# Designing a minibinder against a Leuconostoc fallax bacteriocin immunity protein

How do you cover exposed greasy side chains without stranding the polar groups between them? That is the problem on this bacteriocin immunity protein from Leuconostoc fallax, where leucines and aromatic rings share a surface with histidines, charged residues and loop backbone. All structures and binding effects here are computed, and however believable, none has been measured.

Target sequence: MKNKRMDAVLEAFNNAYNDPAAMAFPGIADILTKYQPKMNHTAINRSVISALGHDLHIYALLNLGKTSETVNTLIVALGRSWDQDNFAKGISLTLF

Starting binder sequence: SSLLNAFKLVLASYGLWDRVQRFPKLKRRVLEVANKIIDEGISEEEIDRLMDEVEVETEEEKQLRRAVKKILKAFKKAVRRQRQ

Co-folded model of the target and the binder:
């Protein structure tokens, strides 16, 4: 994973985690709290990024994208981190 | 706030929104079909037909069209559930 993409994810995560508007959505608060212990340069890895991204795109689909601006930014950052490594391997593994 | 913005966010969560925007004809049809799902509630067969009408030139475009069709069908299900 490139350091720029991980730095962008970490920054976007911290912004969402510290945003009362984001945490007001109970599903978002649960997801962000679950991953918060691993959202640092020591613990972050590709598996953590993939799992967080999966939880958030499922949330976005099931709740029709009802989130905050900071969560939107995080979702975009995760998708960009995801798309270079995973698109050629097949989107179907993620959807099913 | 709108359901169309929700659809764009779902695409972005898979890293696909940036890619779709590279292909103007594909982008236009994707958003048209998403709007039809919101406004009319079209079938999966109609989603396939409308998306397959777009002439795609590259393997990247073909793969992207295939991926977006799956997401449009998932979006259809999500919209239907919301309206129950």
């Amino acid at each position: 994973m490139k350091n720029k993409r991980m730095d962008a994810v970490l920054e976007a995560f911290n912004n969402a985690y510290n945003d009362p508007a984001a945490m007001a959505f109970p599903g978002i608060a649960d997801i962000l709290t679950k991953y918060q212990p691993k959202m640092n340069h020591t613990a972050i890895n590709r598996s953590v990024i993939s799992a967080l991204g999966h939880d958030l795109h499922i949330y976005a689909l099931l709740n029709l994208g009802k989130t905050s601006e900071t969560v939107n930014t995080l979702i975009v950052a995760l998708g960009r981190s995801w798309d270079q490594d995973n698109f050629a391997k097949g989107i179907s593994l993620t959807l099913f | 706030s709108s359901l169309l913005n929700a659809f764009k966010l779902v695409l972005a969560s898979y890293g696909l929104w940036d890619r779709v925007q590279r292909f103007p004809k594909l982008k236009r049809r994707v958003l048209e079909v998403a709007n039809k799902i919101i406004d009319e509630g079209i079938s999966e067969e109609e989603i396939d037909r409308l998306m397959d009408e777009v002439e795609v030139e590259t393997e990247e475009e073909k793969q992207l069209r295939r991926a977006v069709k799956k997401i449009l069908k998932a979006f259809k299900k999500a919209v239907r559930r919301q309206r129950q």

The binder engages through helices 1, 2 and 5. Its L3, A6 and F75 gather around the target's loop residue L64, its Y14 meets target H57 and W82, and its D18 and R19 form salt bridges with target R80 and D83. Each trial alters the best binder so far, called the reference.

## Trial 1: I71F

I71F, in helix 5, is predicted to impair binding. The isoleucine has no consistent target contact, and the phenylalanine variant cannot be placed reliably. The contacts do not explain the loss, though a rigid ring might disturb the binder's own packing.

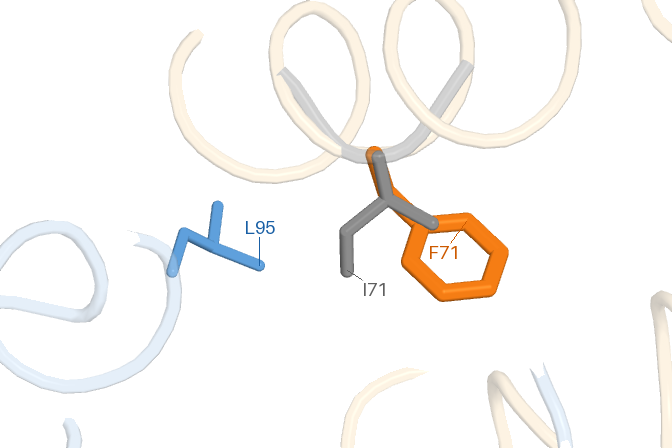
I71F overlaid on the reference pose near target L95, with the old side chain gray, the new one orange and target residues blue. Only one of the repeated predictions is pictured each time, with dashes for its possible hydrogen bonds; only those that persist from model to model count as bonds in the text.

## Trial 2: K70A

K70A is expected to reduce affinity sharply. This helix 5 lysine lies against target F96, whereas the alanine variant has no dependable pose. Lysine's long hydrocarbon stem can cover an aromatic ring, and a methyl probably falls short.

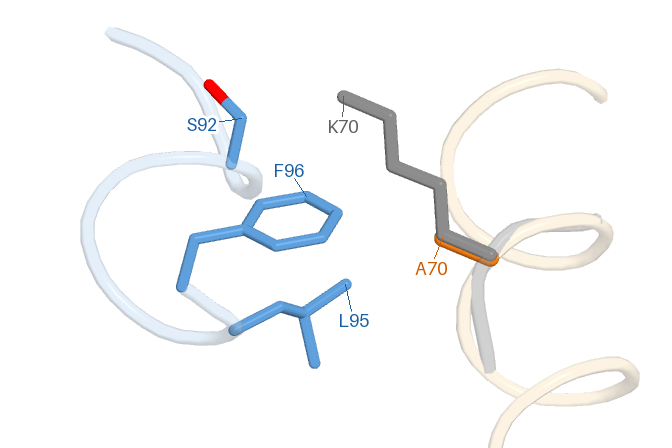
K70A overlaid on the reference pose, with target S92, L95 and F96.

## Trial 3: R19Y

With R19Y in helix 2, the complex is predicted to be greatly destabilized. The arginine both pairs with target D83 and leans on target F87. Tyrosine could offer a nonpolar face but no positive charge, which may be why no clear binding mode emerges.

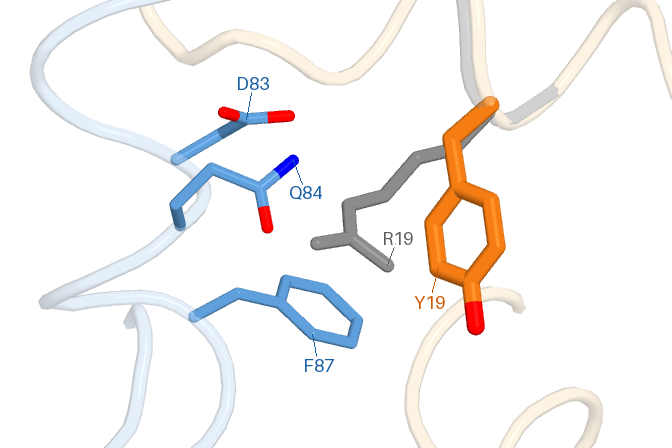
R19Y overlaid on the reference pose, with target D83, Q84 and F87.

## Trial 4: A6S

A6S, in helix 1, is expected to enhance affinity substantially. Serine keeps alanine's contact with target L64 and adds a hydrogen bond to the backbone of target G65. Loops often leave backbone groups available, and a small hydroxyl seems to satisfy one without crowding. Binder A78 also gains contact with target L64, while binder Q82 loses it and binder L9 leaves target G65. The reference now carries A6S.

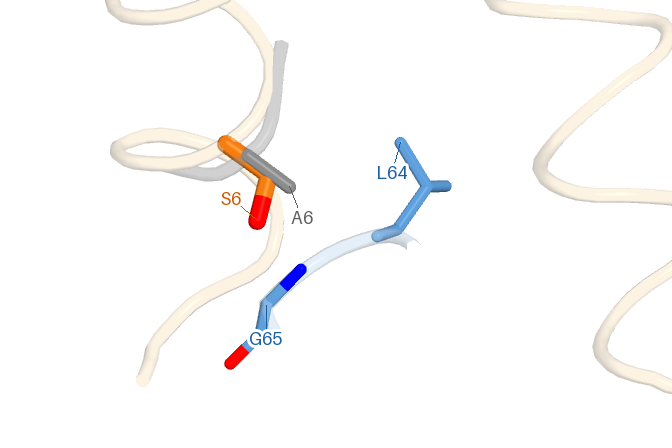
A6S beside target L64 and G65.

## Trial 5: Y14L

Y14L is predicted to impair binding severely. The helix 1 tyrosine hydrogen-bonds to target H57 and nestles against that residue, W82 and L93. With leucine, the docking becomes uncertain, suggesting that hydrophobicity alone cannot replace a broad ring with a polar tip.

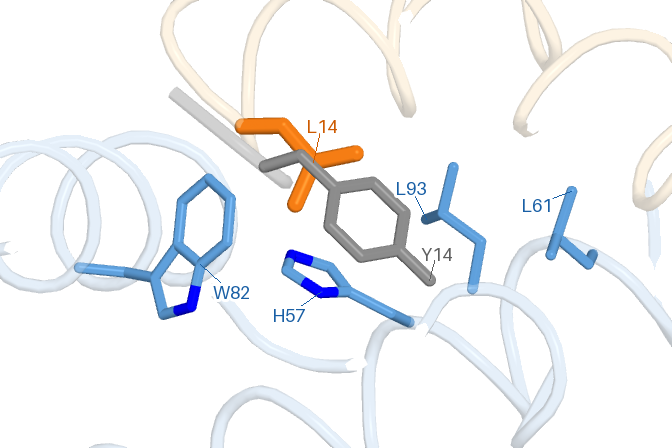
Y14L among target H57, L61, W82 and L93.

## Trial 6: L3A

A large drop in affinity is expected from L3A. Near the start of helix 1, this leucine meets target L64, and the alanine variant finds no convincing pose. Shortening the side chain probably uncovers part of that target leucine.

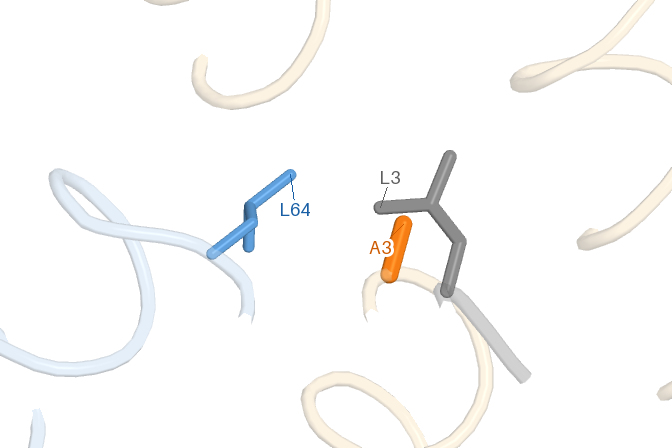
L3A next to target L64.

## Trial 7: L9Y

L9Y is predicted to destabilize the complex strongly. Binder L9 rests on target N72 and I75, where helix 1 meets a target helix. The tyrosine variant cannot be positioned with confidence, perhaps because its longer, flat side chain holds the helices apart.

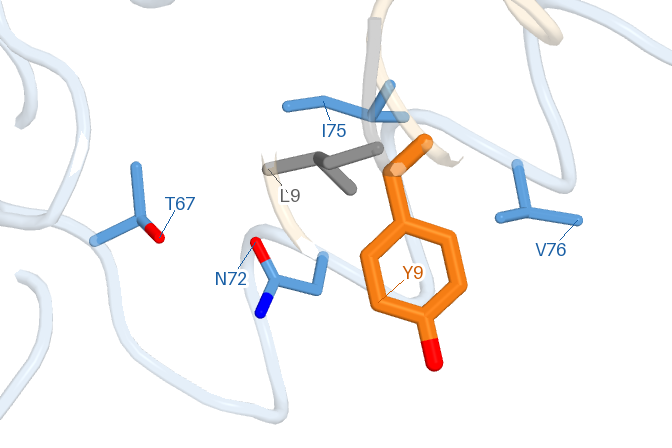
L9Y with target T67, N72, I75 and V76.

## Trial 8: L3V+A12I

Together, L3V+A12I are expected to reduce affinity greatly. Binder L3 covers target L64, and A12, also in helix 1, only grazes target I75, V76 and G79. The variant's pose is unresolved. Valine may lack reach, isoleucine may crowd, and both are β-branched and less suited to a helix, but their effects cannot be separated.

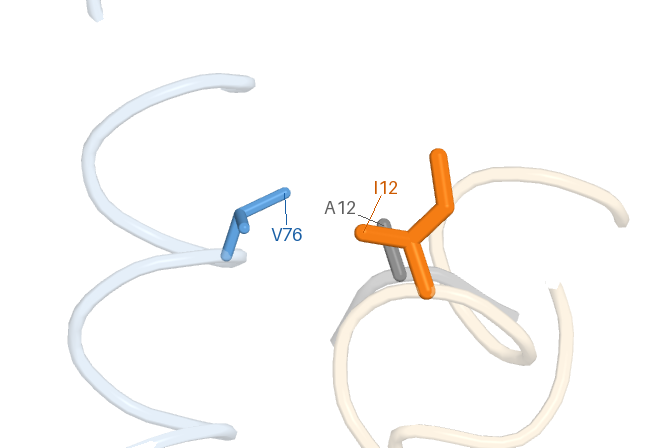
The A12I substitution near target V76.

## Trial 9: A78Y

Binding is predicted to be heavily impaired by A78Y. The helix 5 alanine sits against target L64, and tyrosine leaves no trustworthy arrangement. If a methyl already reaches the target, there is probably little room for a ring.

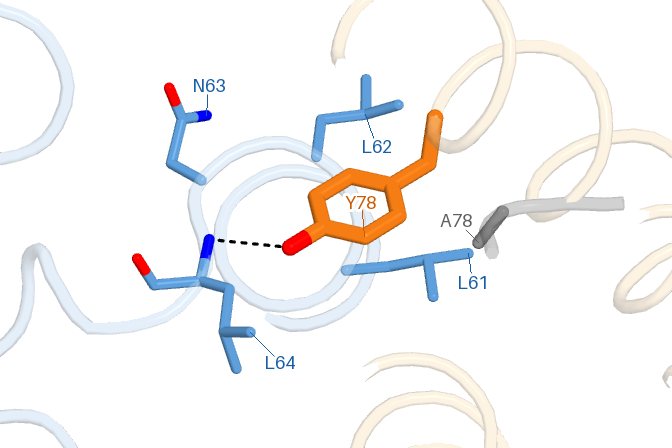
A78Y beside target L61, L62, N63 and L64.

## Trial 10: A12Y+I71V

A12Y+I71V is predicted to destabilize the complex markedly. Binder A12 skims target I75, V76 and G79, while binder I71 touches target L93 in this reference. No reliable pose remains. Crowding at 12 would also fit trial 8, but trimming 71 could contribute.

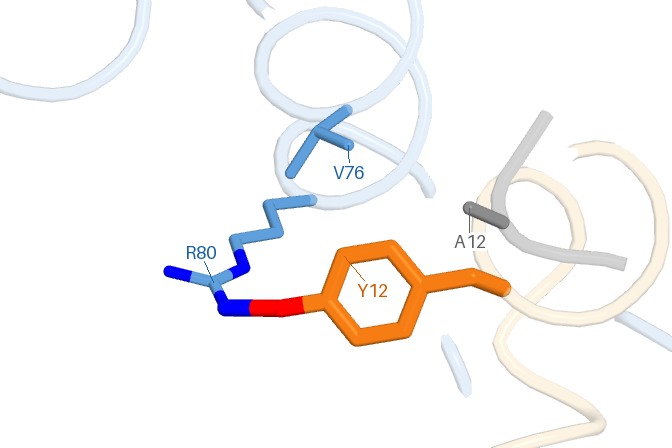
The A12Y substitution near target V76 and R80.

## Trial 11: R81Y

R81Y is expected to leave affinity about the same. The helix 5 arginine has no lasting target contact, and tyrosine merely brushes target L62, so this position looks peripheral. Binder Q82 regains target L64 while binder Y14 loses target W82. The substitution is not kept.

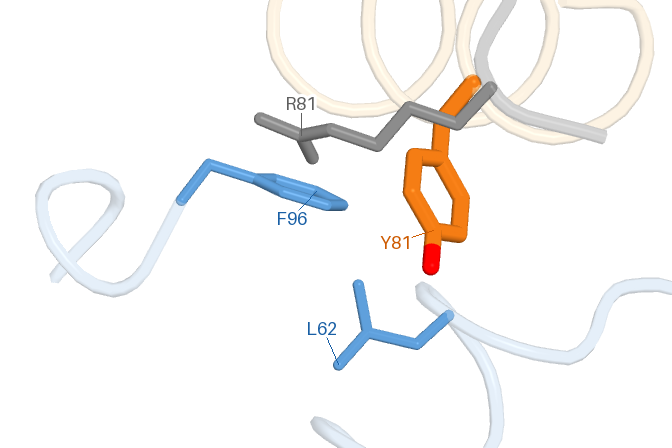
R81Y with target L62 and F96.

## Trial 12: V10L

V10L, in helix 1, is predicted to improve binding. Leucine contacts the same target residues as valine, A60 and L61, but its extra carbon may fill the space better, and it favors a helix more. Binder S13 also gains a hydrogen bond to target H57, and binder Q82 contacts target L64. V10L joins A6S in the reference.

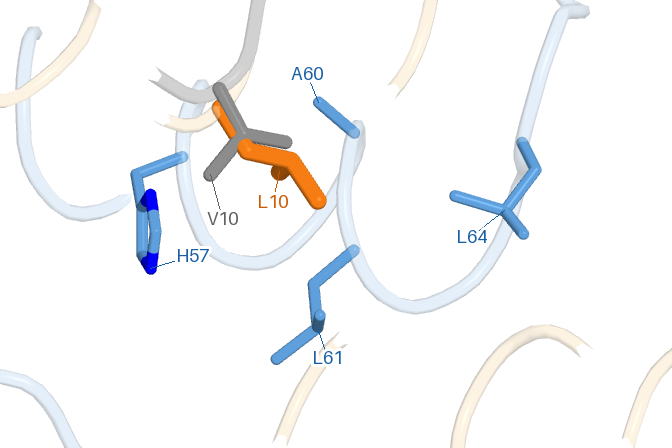
V10L among target H57, A60, L61 and L64.

## Trial 13: L9N+L10N

L9N+L10N is expected to reduce affinity drastically. These binder leucines cover target N72 and I75, and target A60 and L61, respectively. With asparagines, the binder has no well-defined placement. Burying amides against mostly nonpolar surface is a likely cost, though neither substitution is tested alone.

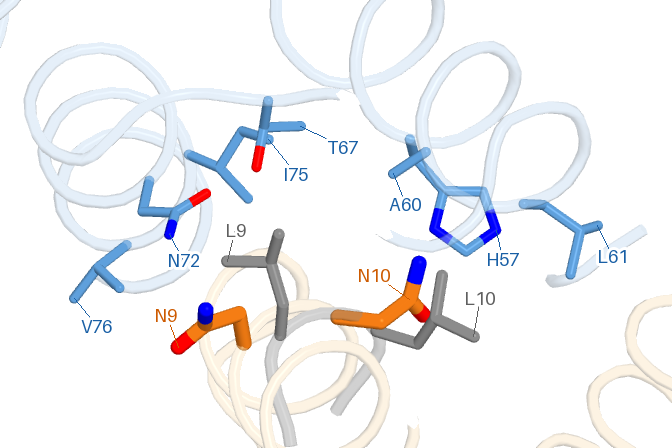
L9N+L10N overlaid on the reference pose, with target H57, A60, L61, N72 and I75.

## Trial 14: L3F+A74L

The pair L3F+A74L is predicted to destabilize the complex considerably. Both positions keep their partners: binder 3 meets target L64, and binder 74, in helix 5, meets target F96. Binder L10, however, loses target A60, and binder Q82 trades packing against target L64 for a hydrogen bond to its backbone. Added bulk may shift the fit, but either substitution could be responsible.

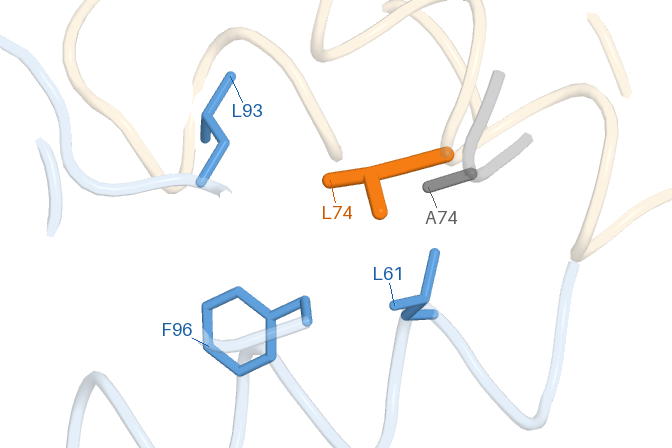
The A74L substitution with target L61, L93 and F96.

## Trial 15: Y14T+F75V

Y14T+F75V is predicted to impair binding badly. Binder Y14 hydrogen-bonds to target H57 and contacts it along with W82 and L95, while F75 in helix 5 meets target L64. Removing both rings leaves the pose in doubt. Trial 5 suggests that losing the tyrosine could suffice, so the cost of F75V is unknown.

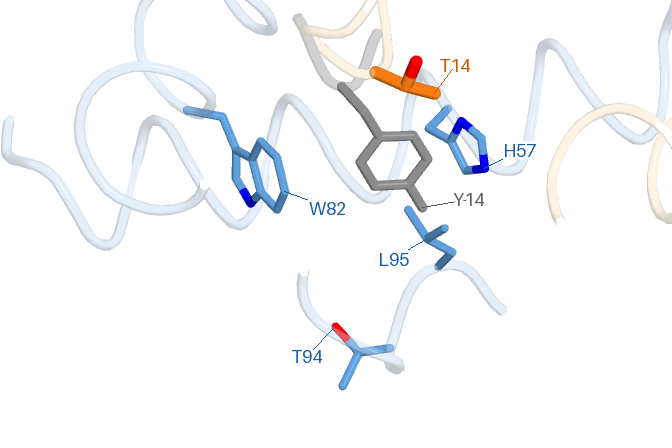
The Y14T substitution overlaid on the reference pose, with target H57, W82, T94 and L95.

## Trial 16: Q63A+A78S

Q63A+A78S, both in helix 5, is expected to enhance affinity. Binder 63 stays marginal, with glutamine glancing off target I91 and alanine off target F87 and A88. Serine at 78 retains contact with target L61 and L64 and adds a hydrogen bond to the L61 backbone, while binder L10 gains target H57. That bond is an appealing explanation, echoing A6S, but neither substitution is isolated. Both enter the reference.

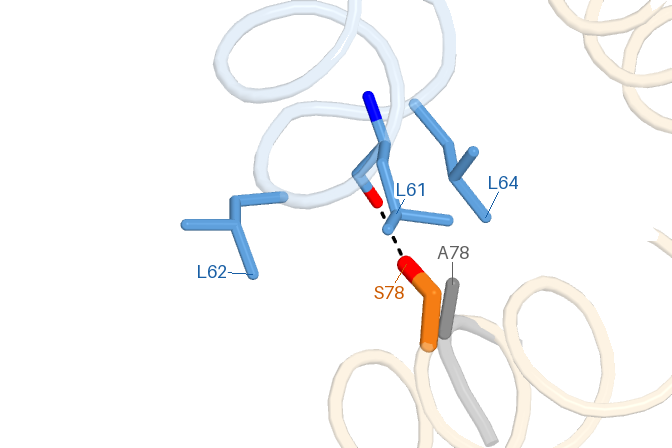
The A78S substitution beside target L61, L62 and L64.

## Trial 17: S13G

S13G is predicted to leave binding essentially unchanged. The helix 1 serine touches and hydrogen-bonds to target H57, whereas glycine only lightly meets target H57, I75 and G79. The backbone of binder L10 now bonds to that histidine, possibly compensating, although L10's packing against it is lost, as is contact between binder L64 and target F87. The reference keeps serine.

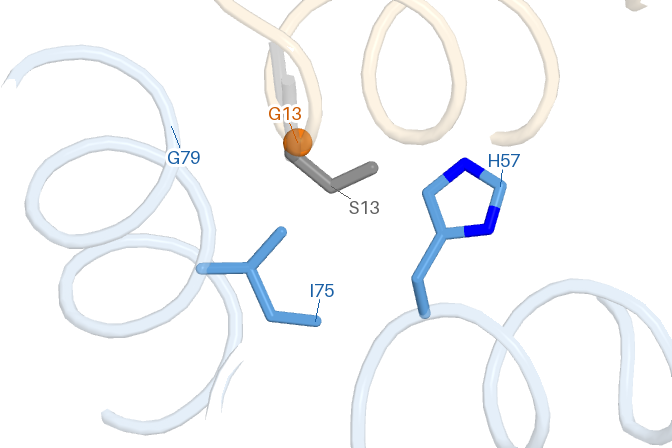
S13G with target H57, I75 and G79.

## What the predictions favor at this site

The best design carries A6S+V10L+Q63A+A78S. It has a confidently modelled interface and is expected to enhance affinity greatly over the start.

Final binder sequence: SSLLNSFKLLLASYGLWDRVQRFPKLKRRVLEVANKIIDEGISEEEIDRLMDEVEVETEEEKALRRAVKKILKAFKKSVRRQRQ

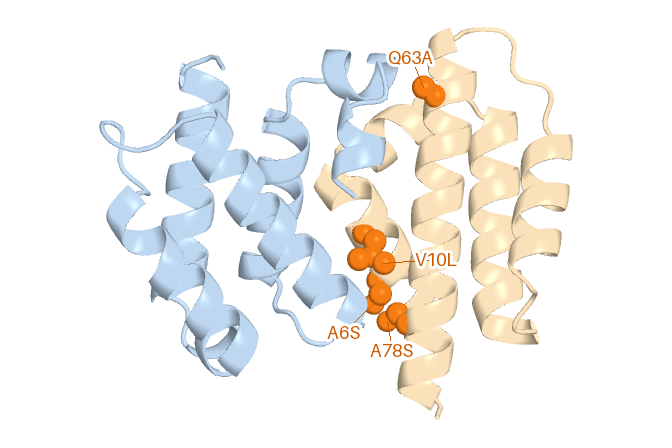
The whole final complex, with the target pale blue, the binder pale orange and side chains that differ from the start as orange spheres.

The predictions favor leucines at binder positions 3, 9 and 10, covering target L64, I75 and the A60/L61 patch, respectively. Beside that packing, they favor small hydroxyls that reach target backbone: binder S6 to G65 and, with less direct evidence, binder S78 to L61.

Binder 14 appears to need tyrosine, which in the final model lies against target H57, W82 and F96 and hydrogen-bonds to H54. Long, basic side chains are preferred at binder 19 and 70. Their partners vary between models, with R19 ending up against target F87 and bonded to Q84, and K70 bonded to the target L93 backbone. Binder D18 keeps its salt bridge to target R80, though its importance is untested. Binder 13 and 81 tolerate the replacements tried.

The predictions argue against aromatic rings at binder 9, 19, 71 and 78, and against trimming L3, Y14 or K70. On evidence from paired substitutions only, also avoid enlarging binder 12, adding bulk at 3 and 74 together, or making both 9 and 10 polar.